# Tuning a nanobody against a bacterial HD domain protein

The starting design is a 112-residue nanobody facing a largely helical surface of a bacterial HD domain-containing protein. The structures and binding effects described here all come from computation, not experiment. Residues are numbered sequentially along each chain, without an antibody numbering scheme.

Target sequence: MEITIDRMKHSLAVAKKMKELVSTDPKKNMCSPEDAFVLGLLHDIGYEFSSEQKEHANNGGLLLKEQGYKYWKEVYYHGIPQDEYDSPLLRLLNYVDMITGPTGEYVTVEQRIEDIAERYGEGSWQTEEAQKLATKILKYEE

Starting nanobody: EVQLVESGGGLVQAGGSLRLSCVASGINSSLGFMAWYRQPPGNERDWVATILRGSTSYADSVKGRFTVSRDNAKNTLYLQMNSLEPEDTATYYCWDFRRKIWGQGTLVTVSS

The two are predicted to dock like this:
């Protein structure tokens, strides 16, 4: 798969929101604003090196690990409802990624889950995984 | 003003069943994306199940035993709990993702 202009718009919107939240919200002050911006910008890099959407997080993370990037694990595990790895920064990335639409528009968590259900079907694995992921980021909704 | 009120908790023997209700009052639209959570004594609140329209999802520990459902005419969310185990002992809460509110909770105690 390739990185499109829309994916670049999405990644830039994620980067901007990550930086904003780390800079302005005391509950989200877990890294420098610059680190948050770079993480948001890089989180979807794996699409360039993946043949399927489901692979992009793992492939992006492994690429960045090879380059010595400090937050490669956050990229590796983003968008995946799993229990192997957890960090405050991973939770923030997942939250911002969920509230950022495919072209960079900000939406609510519920709006995003509704869009996924409409696009893939209410009984789809995509909708089930998105629901599970939303439960792991609830802390930032409170 | 919107409020969520859980009910149906109580004492039940292991292997038993219980149905919890979460009634939403003061709403002017349908229930949206909703969840059940539980807080075991001395522990953090854990996710149990979610529902959006007909789409549901469950934590592995309850899958196959618990069923979430809703009645839009009554603005009520349900949790049917079957084959209860002592590890299911907790205060159960409903959560509304749209309105970002918790209910007050209802206590479930499962005796061995």
């Amino acid at each position: 798969m390739e990185i499109t202009i829309d994916r670049m718009k999405h990644s830039l919107a994620v980067a901007k929101k990550m930086k904003e939240l780390v800079s302005t919200d005391p509950k989200k002050n877990m890294c420098s604003p610059e680190d948050a911006f770079v993480l948001g910008l890089l989180h979807d890099i794996g699409y360039e090196f993946s043949s399927e959407q489901k692979e992009h997080a793992n492939n992006g993370g492994l690429l960045l690990k090879e380059q010595g990037y400090k937050y490669w694990k956050e990229v590796y595990y983003h968008g995946i409802p799993q229990d192997e790895y957890d960090s405050p920064l991973l939770r923030l990335l997942n939250y911002v990624d969920m509230i950022t639409g495919p072209t960079g528009e900000y939406v609510t968590v519920e709006q995003r889950i509704e869009d996924i259900a409409e696009r893939y079907g209410e009984g789809s694995w995509q909708t089930e995984e998105a629901q599970k992921l939303a439960t792991k980021i609830l802390k930032y909704e409170e | 003003e919107v409020q969520l009120v859980e009910s149906g908790g109580g004492l039940v023997q292991a292997g038993g069943s219980l149905r919890l209700s979460c009634v939403a009052s003061g709403i002017n639209s349908s229930l949206g994306f909703m969840a059940w959570y539980r807080q075991p004594p001395g522990n953090e609140r854990d996710w149990v199940a979610t529902i959006l329209r007909g789409s549901t999802s469950y934590a592995d520990s309850v899958k196959g035993r618990f069923t979430v459902s809703r009645d839009n005419a009554k603005n009520t969310l349900y949790l049917q709990m079957n084959s209860l185990e002592p590890e299911d002992t907790a205060t159960y809460y409903c959560w509304d993702f749209r309105r970002k509110i918790w209910g007050q909770g209802t206590l479930v105690t499962v005796s061995s």

The nanobody's CDR1 lays Phe33 against the target's Glu110, Ile113, Gln131 and Ala134. In CDR2, Leu52 rests on target Ile113 and Glu114, Arg53 forms a salt bridge with Glu122, and Thr50, Ser55 and Ser57 gather around Gln131. The binder's aromatic Tyr37, Trp95, Phe97 and Trp102 surround target Leu138, while its Lys63, Arg98 and Lys100 pair with Glu128, Glu110 and Glu141, respectively.

## 1. L52F, G54S, S57A and F97Y

The variant combining L52F, G54S, S57A and F97Y comes out far behind the starting design in the prediction. It has no reliable pose, so its contacts are unknown. The mutations enlarge the binder's Leu52 against target Ile113 and Glu114, add a side chain near Glu122, remove a hydroxyl beside Gln131 and add one near Ala134 and Leu138. Crowding is plausible, but no single mutation can be blamed.

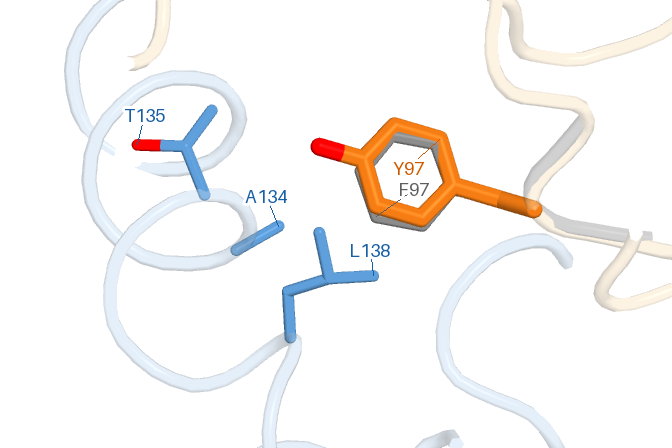
F97Y overlaid on the earlier pose near Ala134, Thr135 and Leu138, with the old side chain gray, the new one orange and target residues blue. The close-ups each come from a single predicted structure, whose polar contacts are dashed; a bond that most other predictions lack is treated as absent in the text.

## 2. S55Q

On its own, S55Q badly underperforms the starting design in silico. The binder's Ser55 hydrogen-bonds to target Gln131 and the backbone of Glu122. Glutamine is also polar but reaches farther, and may not fit this loop arrangement. No convincing complex emerges.

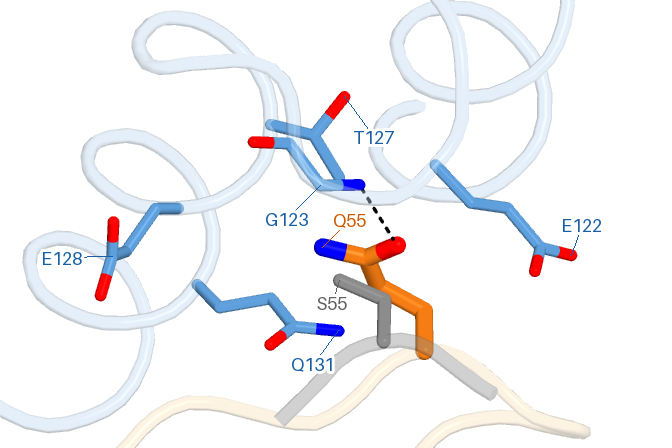
S55Q near the target's Glu122, Thr127 and Gln131.

## 3. S57G

With S57G, the nanobody comes out ahead in the prediction and becomes the current lead. Where the binder's Ser57 leaned on target Gln131, glycine makes a backbone hydrogen bond to it, as does the nearby Ser55. Losing the side chain probably lets the loop settle closer.

Other contacts shift too. The binder's Arg53 switches its salt bridge from Glu122 to Glu114, Leu52 reaches Glu110, and Tyr37 lets go of Thr135 and Leu138.

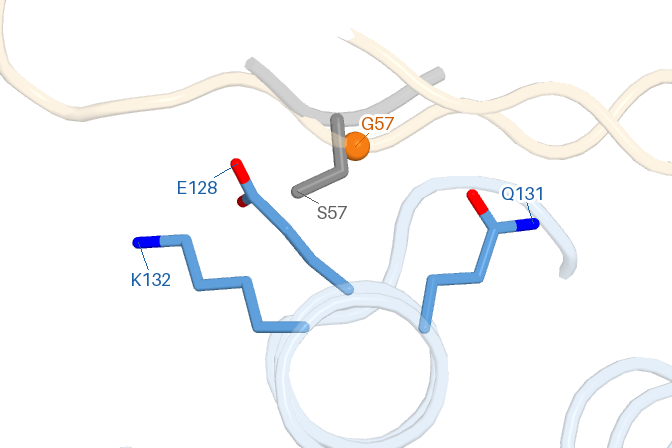
S57G beside the target's Glu128, Gln131 and Lys132.

## 4. S55Q with Gly57

Added to the current lead, S55Q falls far behind in the prediction. The binder's Ser55 meets target Gln131 through its backbone here, a bond glutamine could in principle keep. Yet the variant finds no dependable pose, so Gly57 alone is apparently not enough to accommodate it.

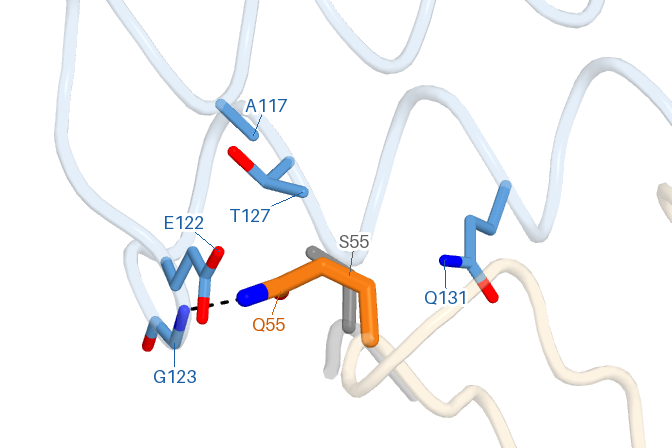
S55Q among the target's Ala117, Glu122 and Gln131.

## 5. R53L

R53L underperforms the lead by a wide margin in silico, leaving the placement uncertain. The binder's Arg53 both lies against target Glu114 and pairs with its charge. Leucine can offer only nonpolar contact, and this version of the interface may depend on the salt bridge.

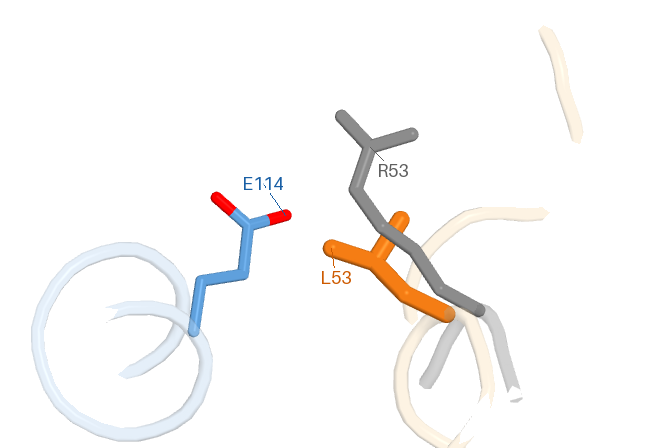
R53L overlaid on the earlier pose at target Glu114.

## 6. G54T

The prediction puts G54T about level with the lead. The binder's Gly54 only grazes target Glu122, whereas threonine hydrogen-bonds to it. An exposed bond like this may gain little over bonding to water. Gly54 stays.

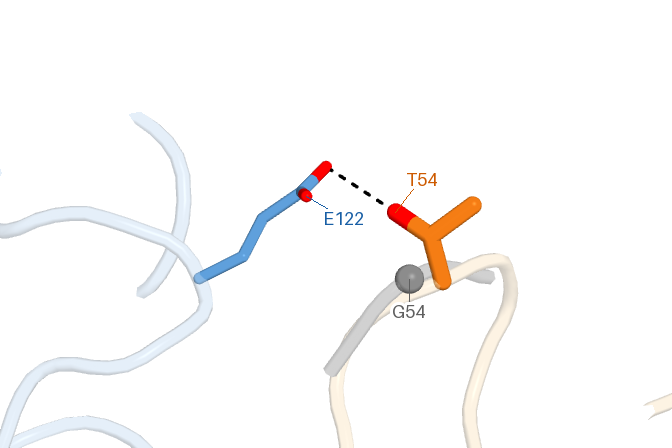
G54T next to target Glu122.

## 7. G57T

G57T comes out far behind in the prediction, with no trustworthy pose. Threonine puts a branched side chain where the binder's Gly57 brings its backbone up to target Gln131. Glycine beats serine here and threonine fares much worse, suggesting that space is tight.

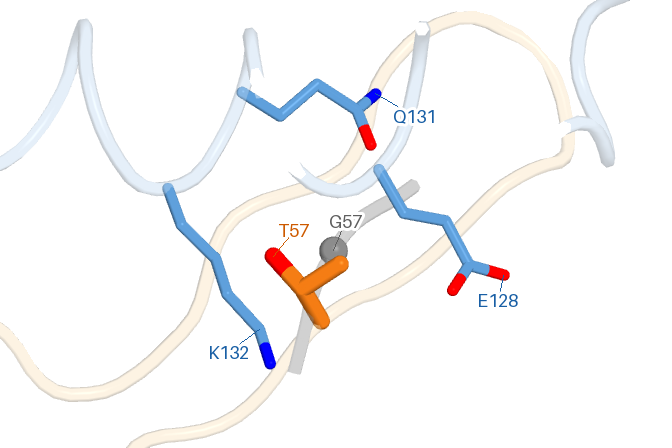
G57T with the target's Glu128, Gln131 and Lys132.

## 8. L52F, S55R, T56L and F97Y

Together, L52F, S55R, T56L and F97Y heavily underperform the lead in silico. All add bulk to the binder: position 52 faces target Glu110, Ile113 and Glu114, positions 55 and 56 lie near Gln131, and position 97 faces Thr135 and Leu138. The variant cannot be placed with confidence. L52F and F97Y also appear in variant 1, but neither is tested alone.

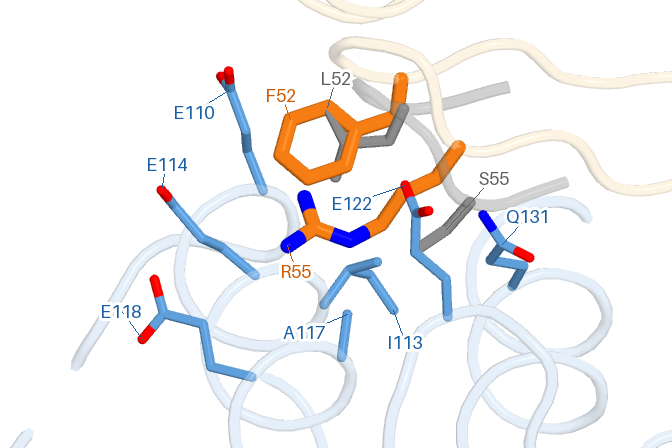
S55R and L52F near the target's Ile113, Glu114, Glu122 and Gln131.

## 9. G54R

G54R roughly ties with the lead in silico. Unlike the binder's glycine, arginine lies along target Glu122 and forms a salt bridge with it. As with threonine, engaging this loop residue brings no clear predicted benefit, and the mutation is not kept.

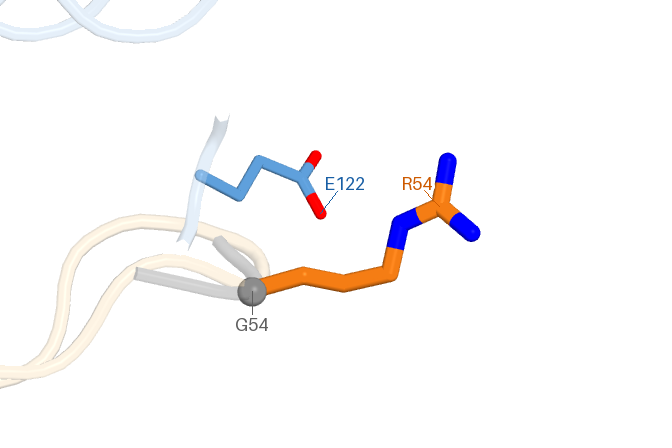
G54R alongside target Glu122.

## 10. T56I

In the prediction, T56I lands far behind the lead and yields no credible pose. The binder's Thr56 only brushes target Glu128 and Gln131, so its contacts do not explain the drop. Replacing its hydroxyl with hydrocarbon might disturb the loop itself.

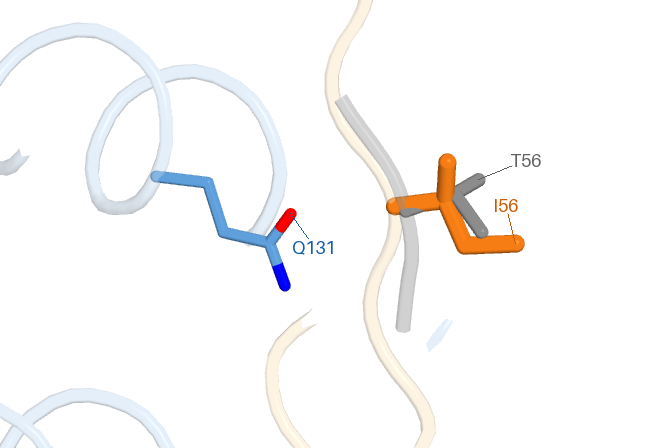
T56I overlaid on the earlier pose near target Gln131.

## 11. F33S, R53L, S55Q and K100R

The combination of F33S, R53L, S55Q and K100R outperforms the current lead in silico and takes its place.

The binder's Phe33 spread across target Glu110, Ile113, Gln131, Ala134 and Leu138; serine gives up that packing and has just a hydrogen bond to Glu110. Leu53 still rests on Glu114, without the salt bridge. Gln55 keeps the backbone bond to Gln131 and now lies along Ile113, Glu114 and Ala117, bonding to Glu114 through both side chain and backbone. The binder's Lys100 had no lasting partner in the previous lead, but Arg100 hydrogen-bonds to the backbone of target Leu138, Lys139 and Glu141, despite the nearby positive charge of Lys139.

Elsewhere in the binder, Gly54 gains a backbone bond to Glu114, Thr50 trades Gln131 for Thr135, and Tyr37 meets Lys139. Gly57 loses its bond to Gln131, and Leu52 leaves Glu114.

R53L and S55Q each fare very poorly alone, so context matters. Perhaps removing the bulky Phe33 lets CDR2 reseat, with new hydrogen bonds replacing the salt bridge, but no variant isolates the cause.

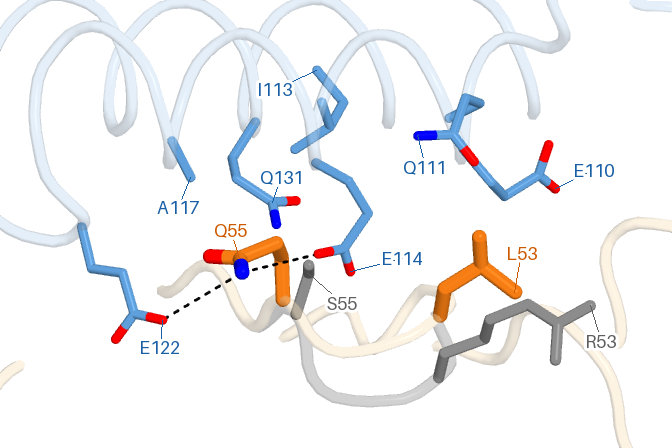
S55Q and R53L near target Ile113, Glu114, Ala117 and Gln131, with the old binder overlaid on the new pose.

## 12. S33G

S33G drops far behind the new lead in the prediction, with no well-defined pose. Glycine removes the hydroxyl with which the binder's Ser33 can bond to target Glu110, and it makes CDR1 more flexible. Either effect could matter.

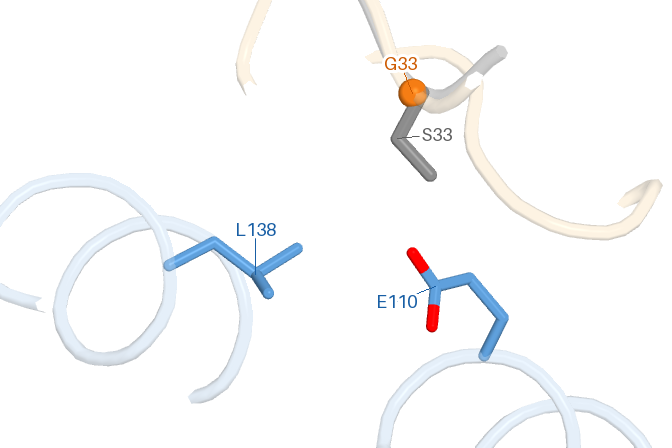
S33G overlaid on the earlier pose near target Glu110 and Leu138.

## 13. G54E

G54E severely underperforms in silico. Position 54 accepted threonine and arginine in the previous lead, but the binder's backbone here now bonds to target Glu114. Glutamate would bring bulk and a negative charge next to that acid, which may explain why no clear pose forms.

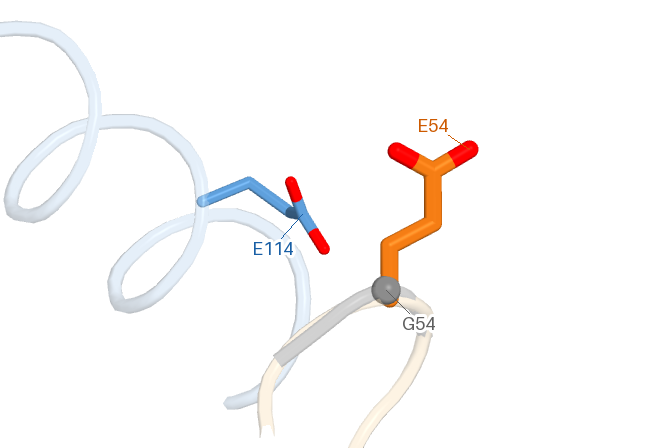
G54E overlaid on the earlier pose beside target Glu114.

## 14. S33K, G54L, Y58G and R100Q

A variant carrying S33K, G54L, Y58G and R100Q comes out far behind in the prediction. It enlarges the small binder residues facing target Glu110 and Glu114, strips a ring that skims Lys132, and shortens the side chain reaching the backbone around Lys139. Without a reliable pose, these effects cannot be separated.

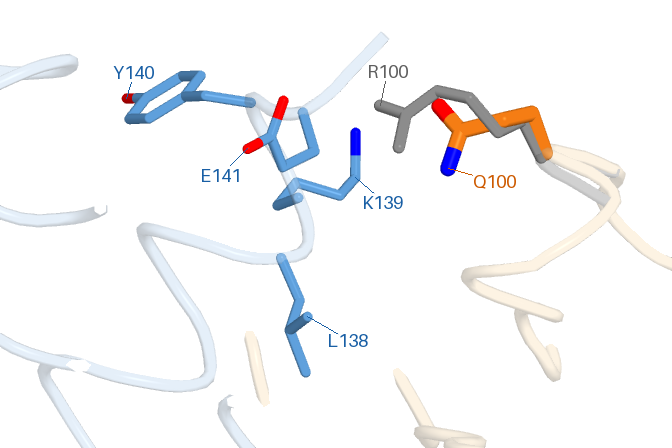
R100Q overlaid on the earlier pose near target Leu138, Lys139 and Glu141.

## 15. F97L

In silico, F97L underperforms sharply, and its placement is unresolved. The binder's Phe97 covers target Thr135, Leu138 and Lys139. Leucine is hydrophobic too, but probably lacks the breadth and flat shape to cover the same patch.

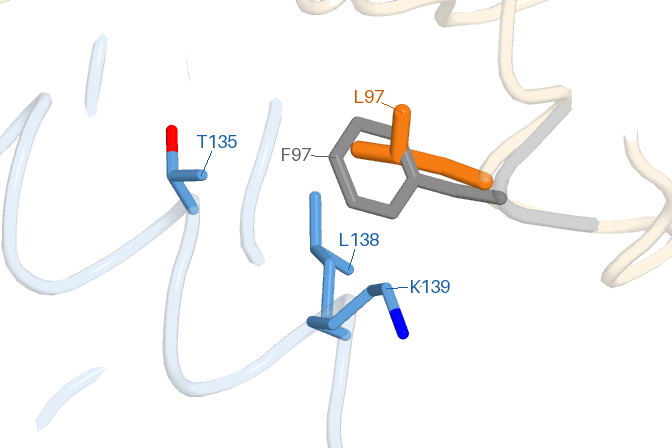
F97L overlaid on the earlier pose against target Thr135, Leu138 and Lys139.

## 16. L52I

L52I comes out behind the lead in the prediction, though it keeps a pose. Like the binder's Leu52, isoleucine touches target Glu110 and Ile113, but it exchanges Gln131 for Leu138. Binder Gln55 picks up Glu122, while Ser33 loses its bond to Glu110 and Arg100 loses its bond to Glu141 and moves away from the charge of Lys139. Branching closer to the backbone seems to nudge the whole interface.

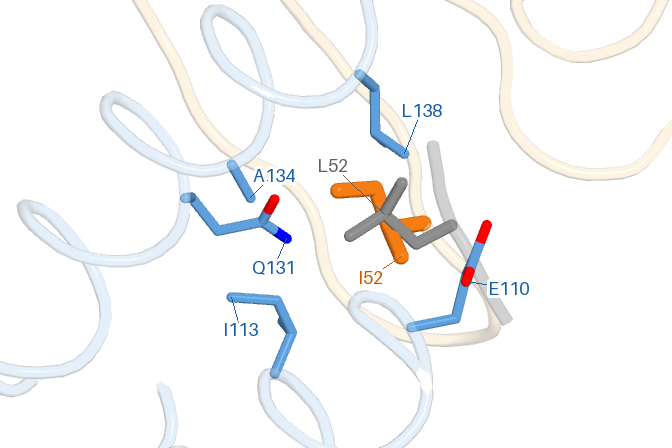
L52I among the target's Glu110, Ile113, Gln131 and Leu138.

## 17. F97S

With F97S, the nanobody trails far behind in the prediction and has no dependable pose. Small, polar serine cannot replace the binder ring lying over target Thr135, Leu138 and Lys139. Together with F97L, this suggests the site needs a broad nonpolar face.

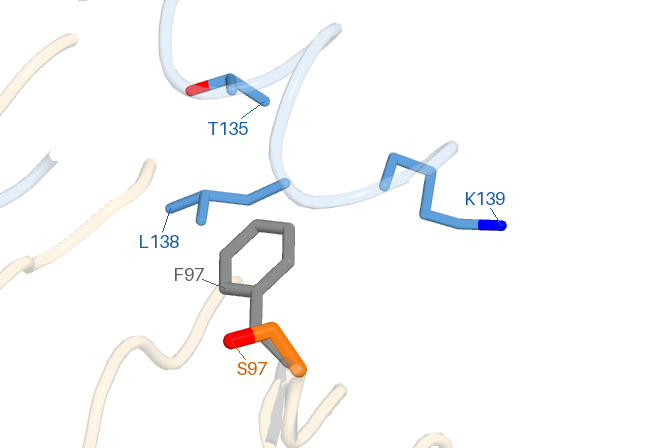
F97S overlaid on the earlier pose facing target Thr135, Leu138 and Lys139.

## 18. T50S, L53Q, Y58K and R100I

The set T50S, L53Q, Y58K and R100I greatly underperforms the lead in silico, with no convincing complex. On the binder, it trims the threonine bonded to target Thr135, makes the contact with Glu114 polar, puts a positive charge near Lys132 and removes arginine's hydrogen-bonding group. Any of these could contribute.

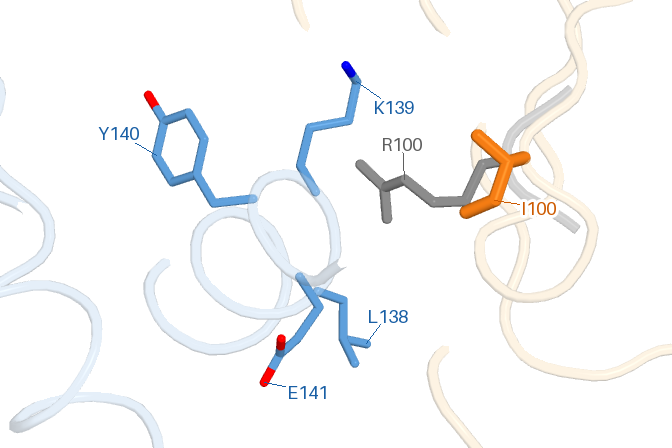
R100I overlaid on the earlier pose near target Leu138, Lys139 and Glu141.

## The resulting design

Variant 11 is the best overall, carrying F33S, R53L, S55Q, S57G and K100R. It comes out far ahead of the start in the prediction, with a confidently modelled interface.

Final nanobody: EVQLVESGGGLVQAGGSLRLSCVASGINSSLGSMAWYRQPPGNERDWVATILLGQTGYADSVKGRFTVSRDNAKNTLYLQMNSLEPEDTATYYCWDFRRRIWGQGTLVTVSS

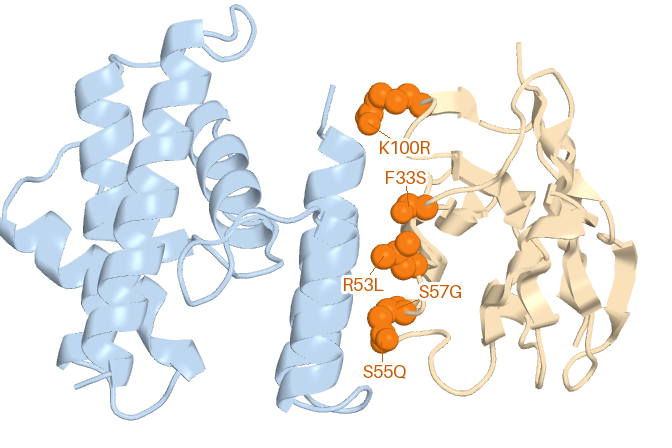
The whole final complex, with the target pale blue, the binder pale orange and side chains that differ from the start as orange spheres.

## What this target wants

Along the target's Glu110 to Ala117 helix, the predictions favor hydrogen bonds backed by modest nonpolar packing. The binder's Ser33 meets Glu110, Leu52 covers Ile113, and Leu53, Gly54 and Gln55 converge on Glu114. Leu53 and Gln55 are favored only in the combination that includes Ser33 and Arg100. Near target Gln131, glycine is preferred at binder position 57.

Around target Thr135, Leu138 and Lys139, the predictions favor phenylalanine at binder position 97, supported by Tyr37, Trp47, Trp95 and Trp102. The binder's Thr50 bonds to Thr135 and Arg100 to the backbone near the helix end, while Asp60 and Lys63 complement the charges of Lys132 and Glu128.

The predictions argue against shrinking Phe97, placing an acid at binder position 54 beside target Glu114, and using glycine at 33, isoleucine at 52 or 56, or threonine at 57. Extra bonds to target Glu122 bring no clear computed gain.